# Mutations in a minibinder against a bacterial lipoprotein

The target was a bacterial lipoprotein, or possibly one domain of it: MKKLFLLLLTAFIFIGCSSDDDTIYDFIGTWSGTYEGSDKGDFNFVVASDGKLTGTMHSTVKDENYVITGNVTDTGDLTGVIGTPSDGDFHGTLTREDKKGTGGWTNSVPTPTRAGTWTGAKNKQ

Starting minibinder: SEERFRRLQKLTILVALVIEGVKDEEAYEKAIEMAKELAKDEEDRKYFRNSLKNILKNVKDEGIKKIIEELIKILQ

Predicted complex (target, then binder):
């Protein structure tokens, strides 16, 4: 009983201190997932310490690779483009608590423009 | 499949170094070093060469194109 109470108290204090900060740090690292819609495949991206995002998408339908660039805010808002400078959109939300992400994409390299959704998760460090 | 995941992650890191390398000499040097390391294995050499050629088809930024072309030469 005393041990369990102390454990819960310690966990509460640690969680409180941890959640004060922030920030982009929780999103830093590598992420991967899949996308689908009028095209489909997989993607990977890296989030740097300044919130910059760089990634690649691979279409399993067309066997093509596309570059993603963008930014992630400290609240997990992801804004980005497919292509350099831009041939499409890659946007969504990263969630700190479950380390998951979801969003949408468009790609105008092909005609007609392709579009769909994506889901992903943060890779283990 | 584990090898596929490893290669896709490395491709993403290499591309990130390339894009940053347009403005940052240290990132550029790291991209070159990574390509030289990848060139040591024949299957990696082919995979990354072909993947960069595939990416190059859709890249319009001249600084990025130039670096990708340099990496492709290293991976010949």
């Amino acid at each position: 009983m005393k041990k369990l109470f102390l454990l819960l108290l310690t966990a509460f204090i640690f969680i409180g201190c941890s959640s004060d900060d922030d920030t982009i740090y929780d999103f830093i690292g590598t992420w991967s997932g899949t996308y689908e819609g009028s095209d489909k495949g997989d993607f990977n991206f890296v989030v740097a310490s300044d919130g910059k995002l760089t990634g690649t998408m691979h279409s399993t339908v067309k066997d093509e690779n596309y570059v993603i660039t963008g930014n992630v805010t400290d609240t997990g808002d992801l804004t980005g483009v497919i292509g350099t400078p831009s041939d499409g959109d890659f946007h969504g939300t990263l969630t700190r608590e479950d380390k998951k992400g979801t969003g949408g994409w468009t790609n105008s390299v092909p005609t007609p423009t392709r579009a769909g959704t994506w889901t992903g998760a943060k890779n283990k460090q | 499949s584990e090898e596929r995941f490893r290669r896709l992650q490395k491709l993403t890191i290499l591309v990130a170094l390339v894009i940053e390398g347009v403005k940052d000499e240290e990132a550029y040097e790291k991209a070159i070093e990574m390509a030289k390391e990848l060139a040591k294995d024949e299957e990696d050499r082919k995979y990354f060469r072909n993947s960069l050629k595939n990416i190059l088809k859709n890249v319009k930024d001249e600084g990025i194109k130039k670096i990708i072309e340099e990496l492709i030469k290293i991976l010949q």

All structures and outcomes described here were predicted by computation, and none was checked by experiment.

Design 1. The starting binder received R4H and I55L. R4, in helix 1, had no stable target contact, while I55, in helix 3, lay against target N65. The result was expected to be a stronger binder and became the reference for further mutation. H4 hydrogen-bonded to target D42, and L55 reached target Y66 and V67 as well as N65. Either gain could have contributed.

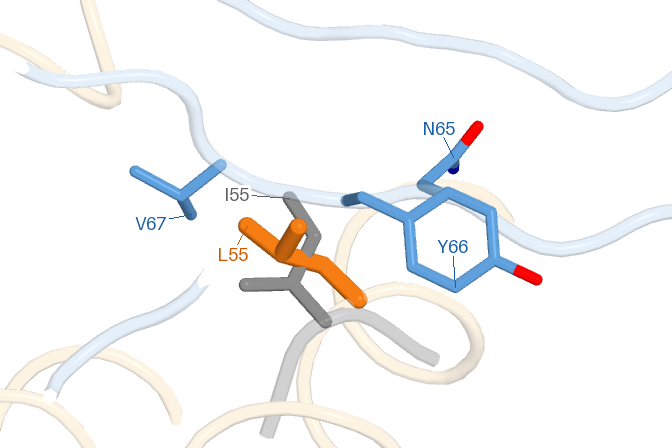
I55L beside target N65, Y66 and V67, with the old side chain gray, the new one orange and target residues blue. Dashes in these pictures mark polar contacts in a single prediction; the text counts only contacts that most of the models share.

Design 2. E20L, N54A and K60L replaced three polar residues. E20 (helix 1) and K60 (the loop after helix 3) had formed salt bridges with target K52 and D87, respectively, and N54 (helix 3) had touched target E64 and N65. A much weaker binder was expected, and the reference stood. L60 kept the backbone hydrogen bond to target T84, but both salt bridges disappeared, suggesting that nonpolar side chains suited these charged patches poorly.

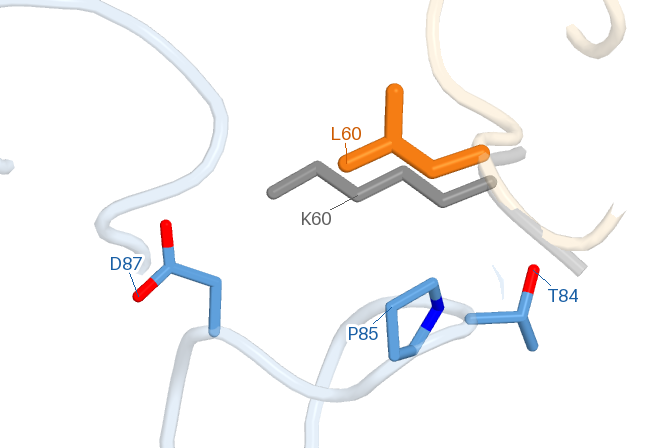
K60L with target T84, P85 and D87.

Design 3. T12G was paired with N54Y. T12, in helix 1, had hydrogen-bonded to target N44 and T56 while resting on F45 and G55; binder N54 had contacted target E64 and N65. This design was expected to bind far more weakly and was dropped. It could not be placed reliably on the target. Glycine's missing hydroxyl and tyrosine's bulk were both plausible causes.

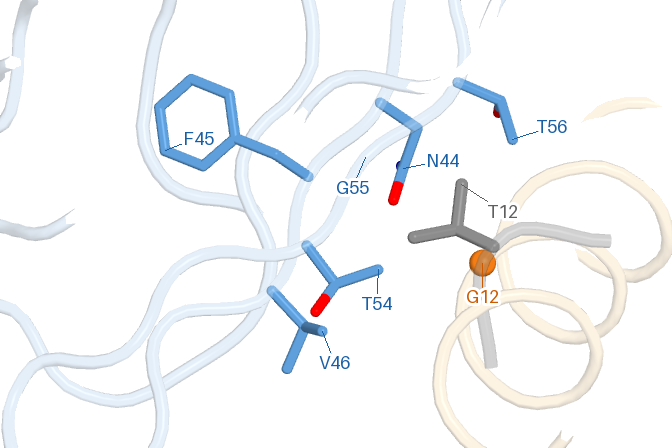
T12G, overlaid on the reference pose, near target N44, F45, G55 and T56.

Design 4. E20R and K60R altered the salt-bridge partners of target K52 and D87. Expected to be a stronger binder, this design became the reference. R20 paired with target D50 and lay against F12. Binder R60 kept the bridge to target D87 and added a hydrogen bond to the P85 backbone. Arginine's reach and multiple hydrogen-bond donors probably helped at one or both sites.

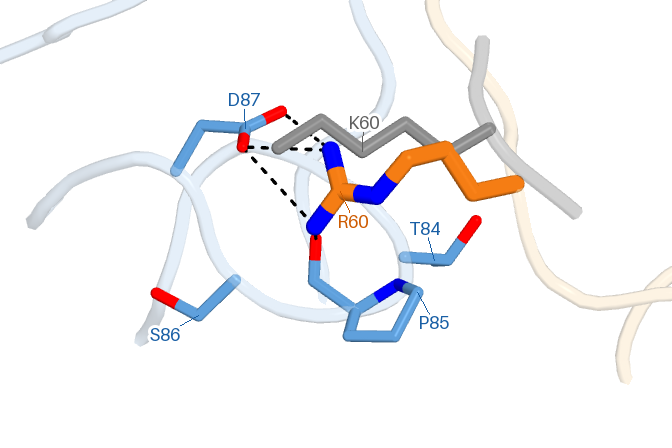
K60R beside target T84, P85, S86 and D87.

Design 5. L11V and R20E were made in helix 1, where L11 had touched target T56 and R20 had engaged target F12 and D50. The expectation was a much weaker binder, so neither was kept. V11 still met target T56, but E20 only grazed target K52. Losing the arginine contacts probably mattered, although the shorter, less helix-favoring valine may have shared the cost.

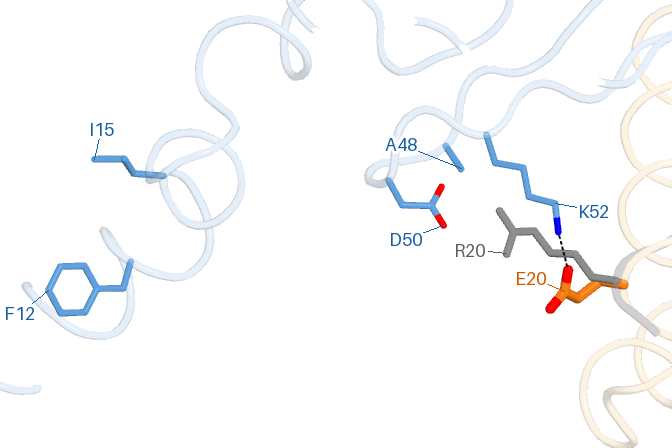
R20E with target F12, I15, D50 and K52.

Design 6. Q9G and R20F changed two helix 1 residues: Q9 had hydrogen-bonded to target T30, and R20 had contacted target F12 and D50. Binding was expected to be far weaker, leaving the reference in place. Both new residues made only marginal contact. Phenylalanine could not replace the salt bridge, and glycine may have loosened the helix.

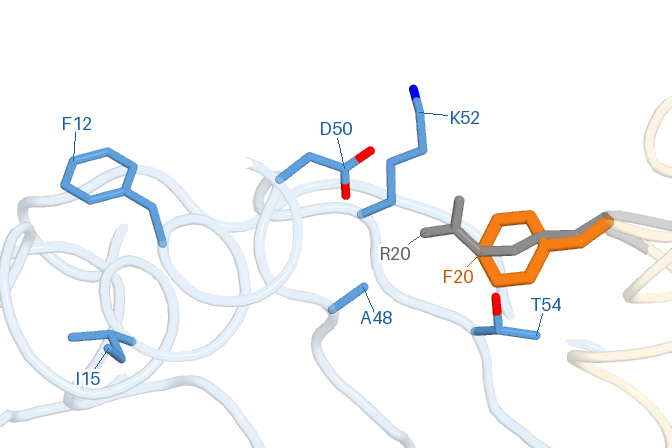
R20F near target F12, D50, K52 and T54.

Design 7. L8M and N58K accompanied the reversion L55I. Binder L8 (helix 1) had touched target D42 and N44, and L55 had covered target N65 to V67. N58 (helix 3) had met target Y66 and the N65 backbone. The combination was expected to be a stronger binder and was adopted as the reference. M8 lay against target T56 and H58, its backbone hydrogen-bonding to N44. K58 added a salt bridge to target E64, while I55 gave up target Y66. The new charge pair and methionine's flexible fit may have outweighed that loss.

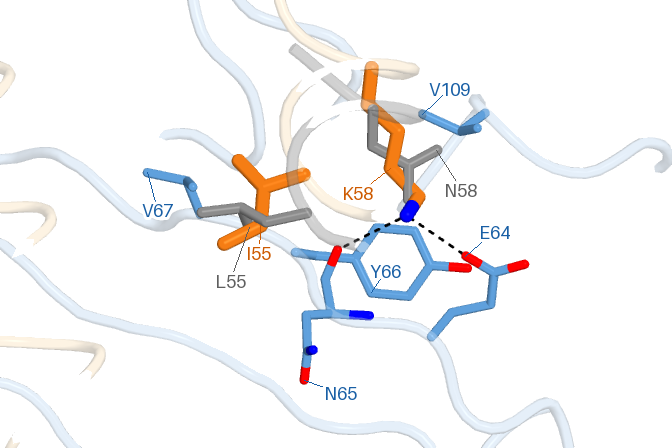
N58K and L55I beside target E64, N65, Y66 and V67.

Design 8. The mutations were K10W in helix 1 and S51Q in helix 3. K10 had rested on target F5, and S51 had brushed target N65. A weaker binder was expected, and the pair was discarded. Q51 gained a hydrogen bond to target N65, but W10 left target F5 and only skimmed K2. The rigid ring perhaps fitted less well than lysine's flexible chain.

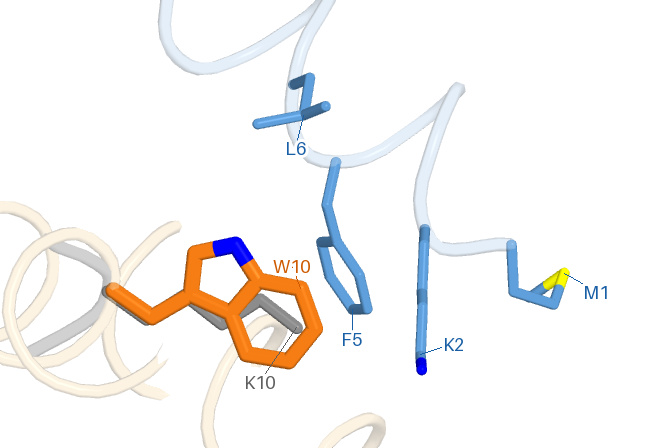
K10W with target M1, K2, F5 and L6.

Design 9. K10Q and V15A modified helix 1 residues that had touched target F5 and V67, respectively. This design was expected to be a much weaker binder and was not retained. Q10 preserved its contact, whereas A15 no longer reached target V67. Lost hydrophobic packing was a likely explanation, though it was not separated from the loss of charge at position 10.

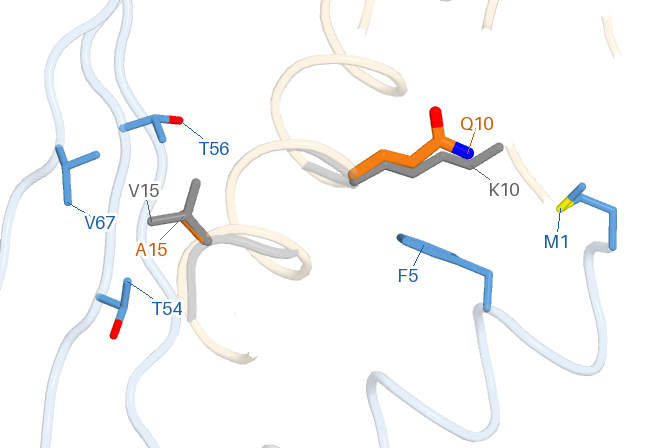
V15A and K10Q near target F5, T54, T56 and V67.

Design 10. I19S was combined with E37M. I19 (helix 1) had lightly touched target T54, V67, T69 and T84, and E37 (helix 2) had lain against target M1 and L4. Much weaker binding was expected, so the reference stayed. S19 had no persistent contact, and M37 kept only target L4. These modest changes did not readily explain so large an effect; isoleucine may also have supported the binder's fold.

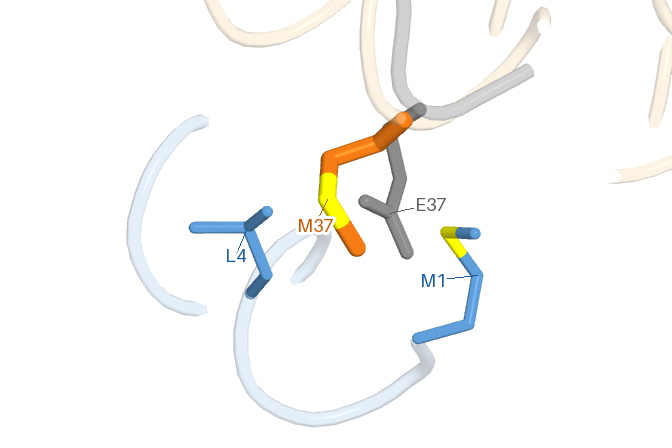
E37M beside target M1 and L4.

Design 11. T12L, N54R and I64V were introduced together. T12 had hydrogen-bonded to target N44 and T56, N54 to target E64 and N65, and I64 (helix 4) had touched target T84. The variant, expected to be a far weaker binder, was set aside. No dependable binding arrangement emerged. As in design 3, removing the small polar threonine was a possible cause, but position 54 had again changed too.

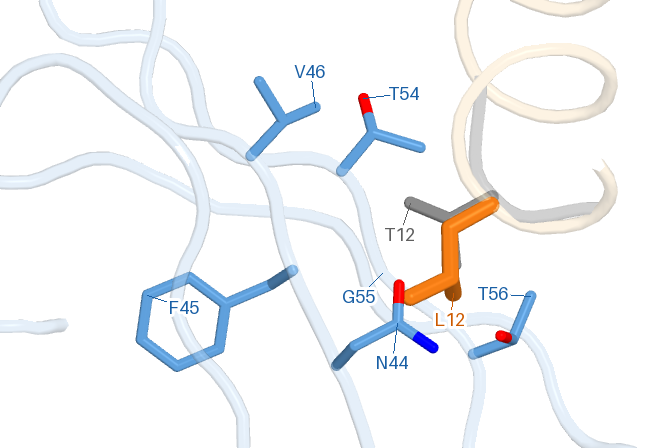
T12L, overlaid on the reference pose, with target N44, F45, G55 and T56.

Design 12. This design carried Q9K, V15M and K30R. In the reference, Q9 only grazed target T30, N44 and N123, V15 met target V67, and K30 (helix 2) met target L8. Binding was expected to be about equally strong, and the reference was unchanged. K9 remained peripheral, M15 kept target V67, and R30 made no lasting contact. Position 15 apparently tolerated a longer hydrophobic side chain.

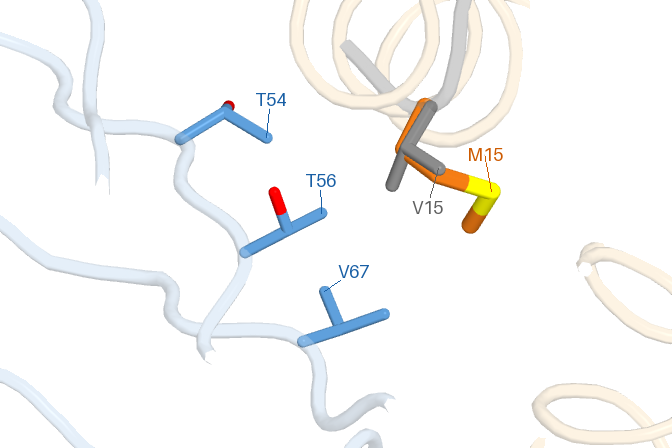
V15M near target T54, T56 and V67.

Design 13. E33V, N54K and D61K made the binder more positive. E33 (helix 2) had touched target L4, N54 had bonded to target E64 and N65, and loop residue D61 had shared a backbone hydrogen bond with target T84. A far weaker binder was expected, and none was carried forward. The modelled complex was too uncertain to assign contacts or a cause.

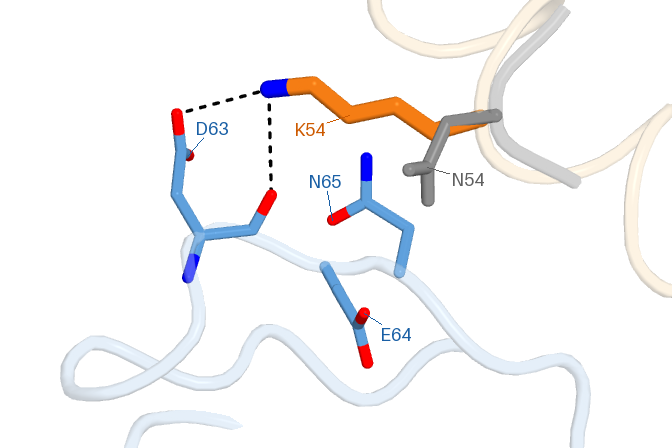
N54K with target D63, E64 and N65.

Design 14. H4F, E37W and N54R enlarged three side chains. H4 had engaged target D42 and H58, E37 target M1 and L4, and N54 target E64 and N65. The design was expected to bind much more weakly and was dropped. W37 shifted to target F5 and R54 formed a salt bridge with target D63, but F4 scarcely reached the target. The bonds from binder M8 and T12 to target N44 also vanished, suggesting that the new contacts could not offset a less well seated helix 1.

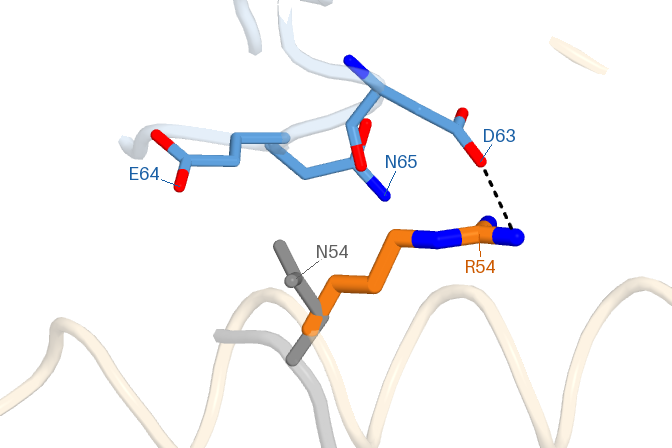
N54R beside target D63, E64 and N65.

Design 15. K10N and K30R replaced lysines that had lain against target F5 and L8, respectively. The pair was expected to give a weaker binder, and the reference held. R30 kept its contact here, while N10 barely reached target F5. Because K30R had been tolerated in design 12, the shorter residue at position 10 was the likelier cause, though it was not tested alone.

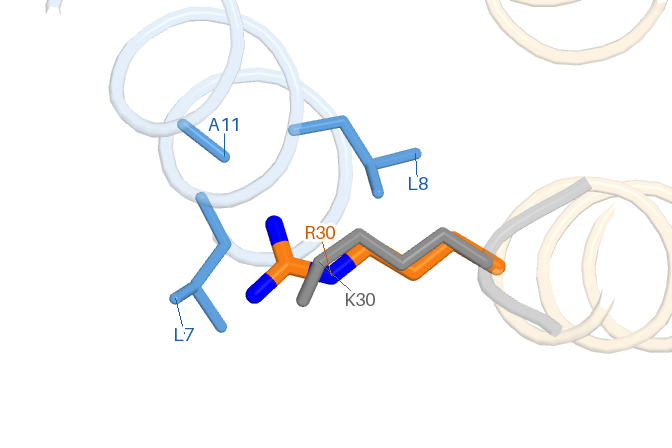
K30R near target L7, L8 and A11.

Design 16. H4E and R60D introduced two acids. H4 had hydrogen-bonded to target D42, and R60 had engaged target T84 through D87. Weaker binding was expected, and neither mutation was kept. E4 had no stable contact; D60 retained the backbone bond to target T84 and contact with P85 but lost the salt bridge. Repulsion from target D42 and D87 plausibly contributed.

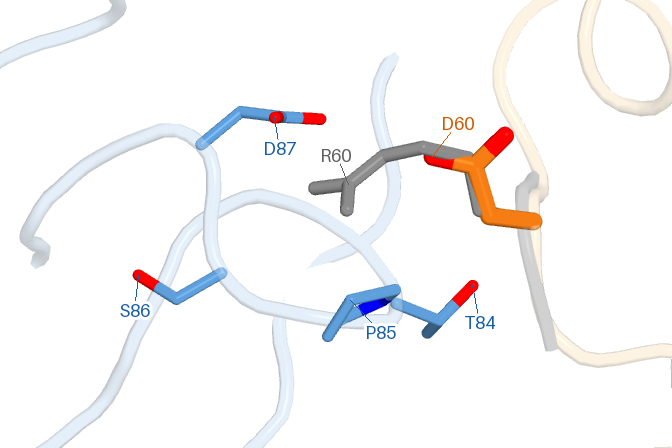
R60D with target T84, P85, S86 and D87.

Design 7 was the best overall. It differed from the start by R4H, L8M, E20R, N58K and K60R, and was expected to be a much stronger binder, with a confidently modelled interface.

Final sequence: SEEHFRRMQKLTILVALVIRGVKDEEAYEKAIEMAKELAKDEEDRKYFRNSLKNILKKVRDEGIKKIIEELIKILQ

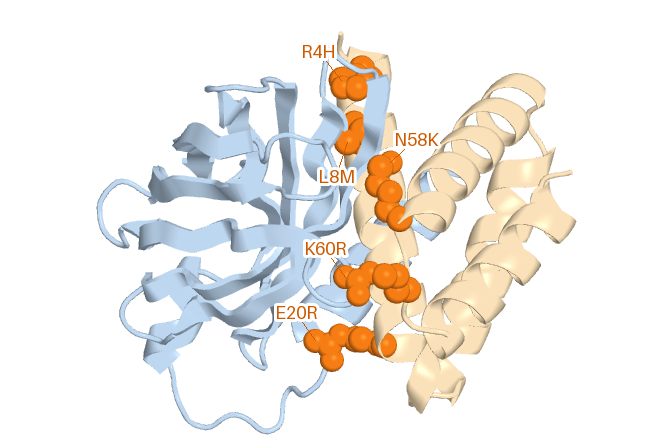
The final complex, with the target pale blue, the binder pale orange and side chains that differ from the start as orange spheres.

Because mutations were made in groups, preferences at single positions remained inferences. Along helix 1, the predictions favored threonine at 12 between target N44 and T56, histidine at 4 beside target D42, and methionine at 8 against target T56 and H58. They also favored valine or methionine at 15 to reach target V67, lysine at 10 against target F5, and arginine at 20 to engage target F12 and D50. In helix 3 and the following loop, the preferred residues were asparagine at 54 for hydrogen bonding, an aliphatic side chain at 55, and positive charges at 58 and 60 facing target E64 and D87. The binder backbone at 60 and 61 paired with target T84.

The predictions disfavored designs that replaced binder K10, T12 or N54, shortened V15 or I19, or put acidic residues at 4, 20 or 60. They also went against designs that traded salt bridges for hydrophobic side chains, favoring instead long basic residues that could both lie against the target and pair with its acids.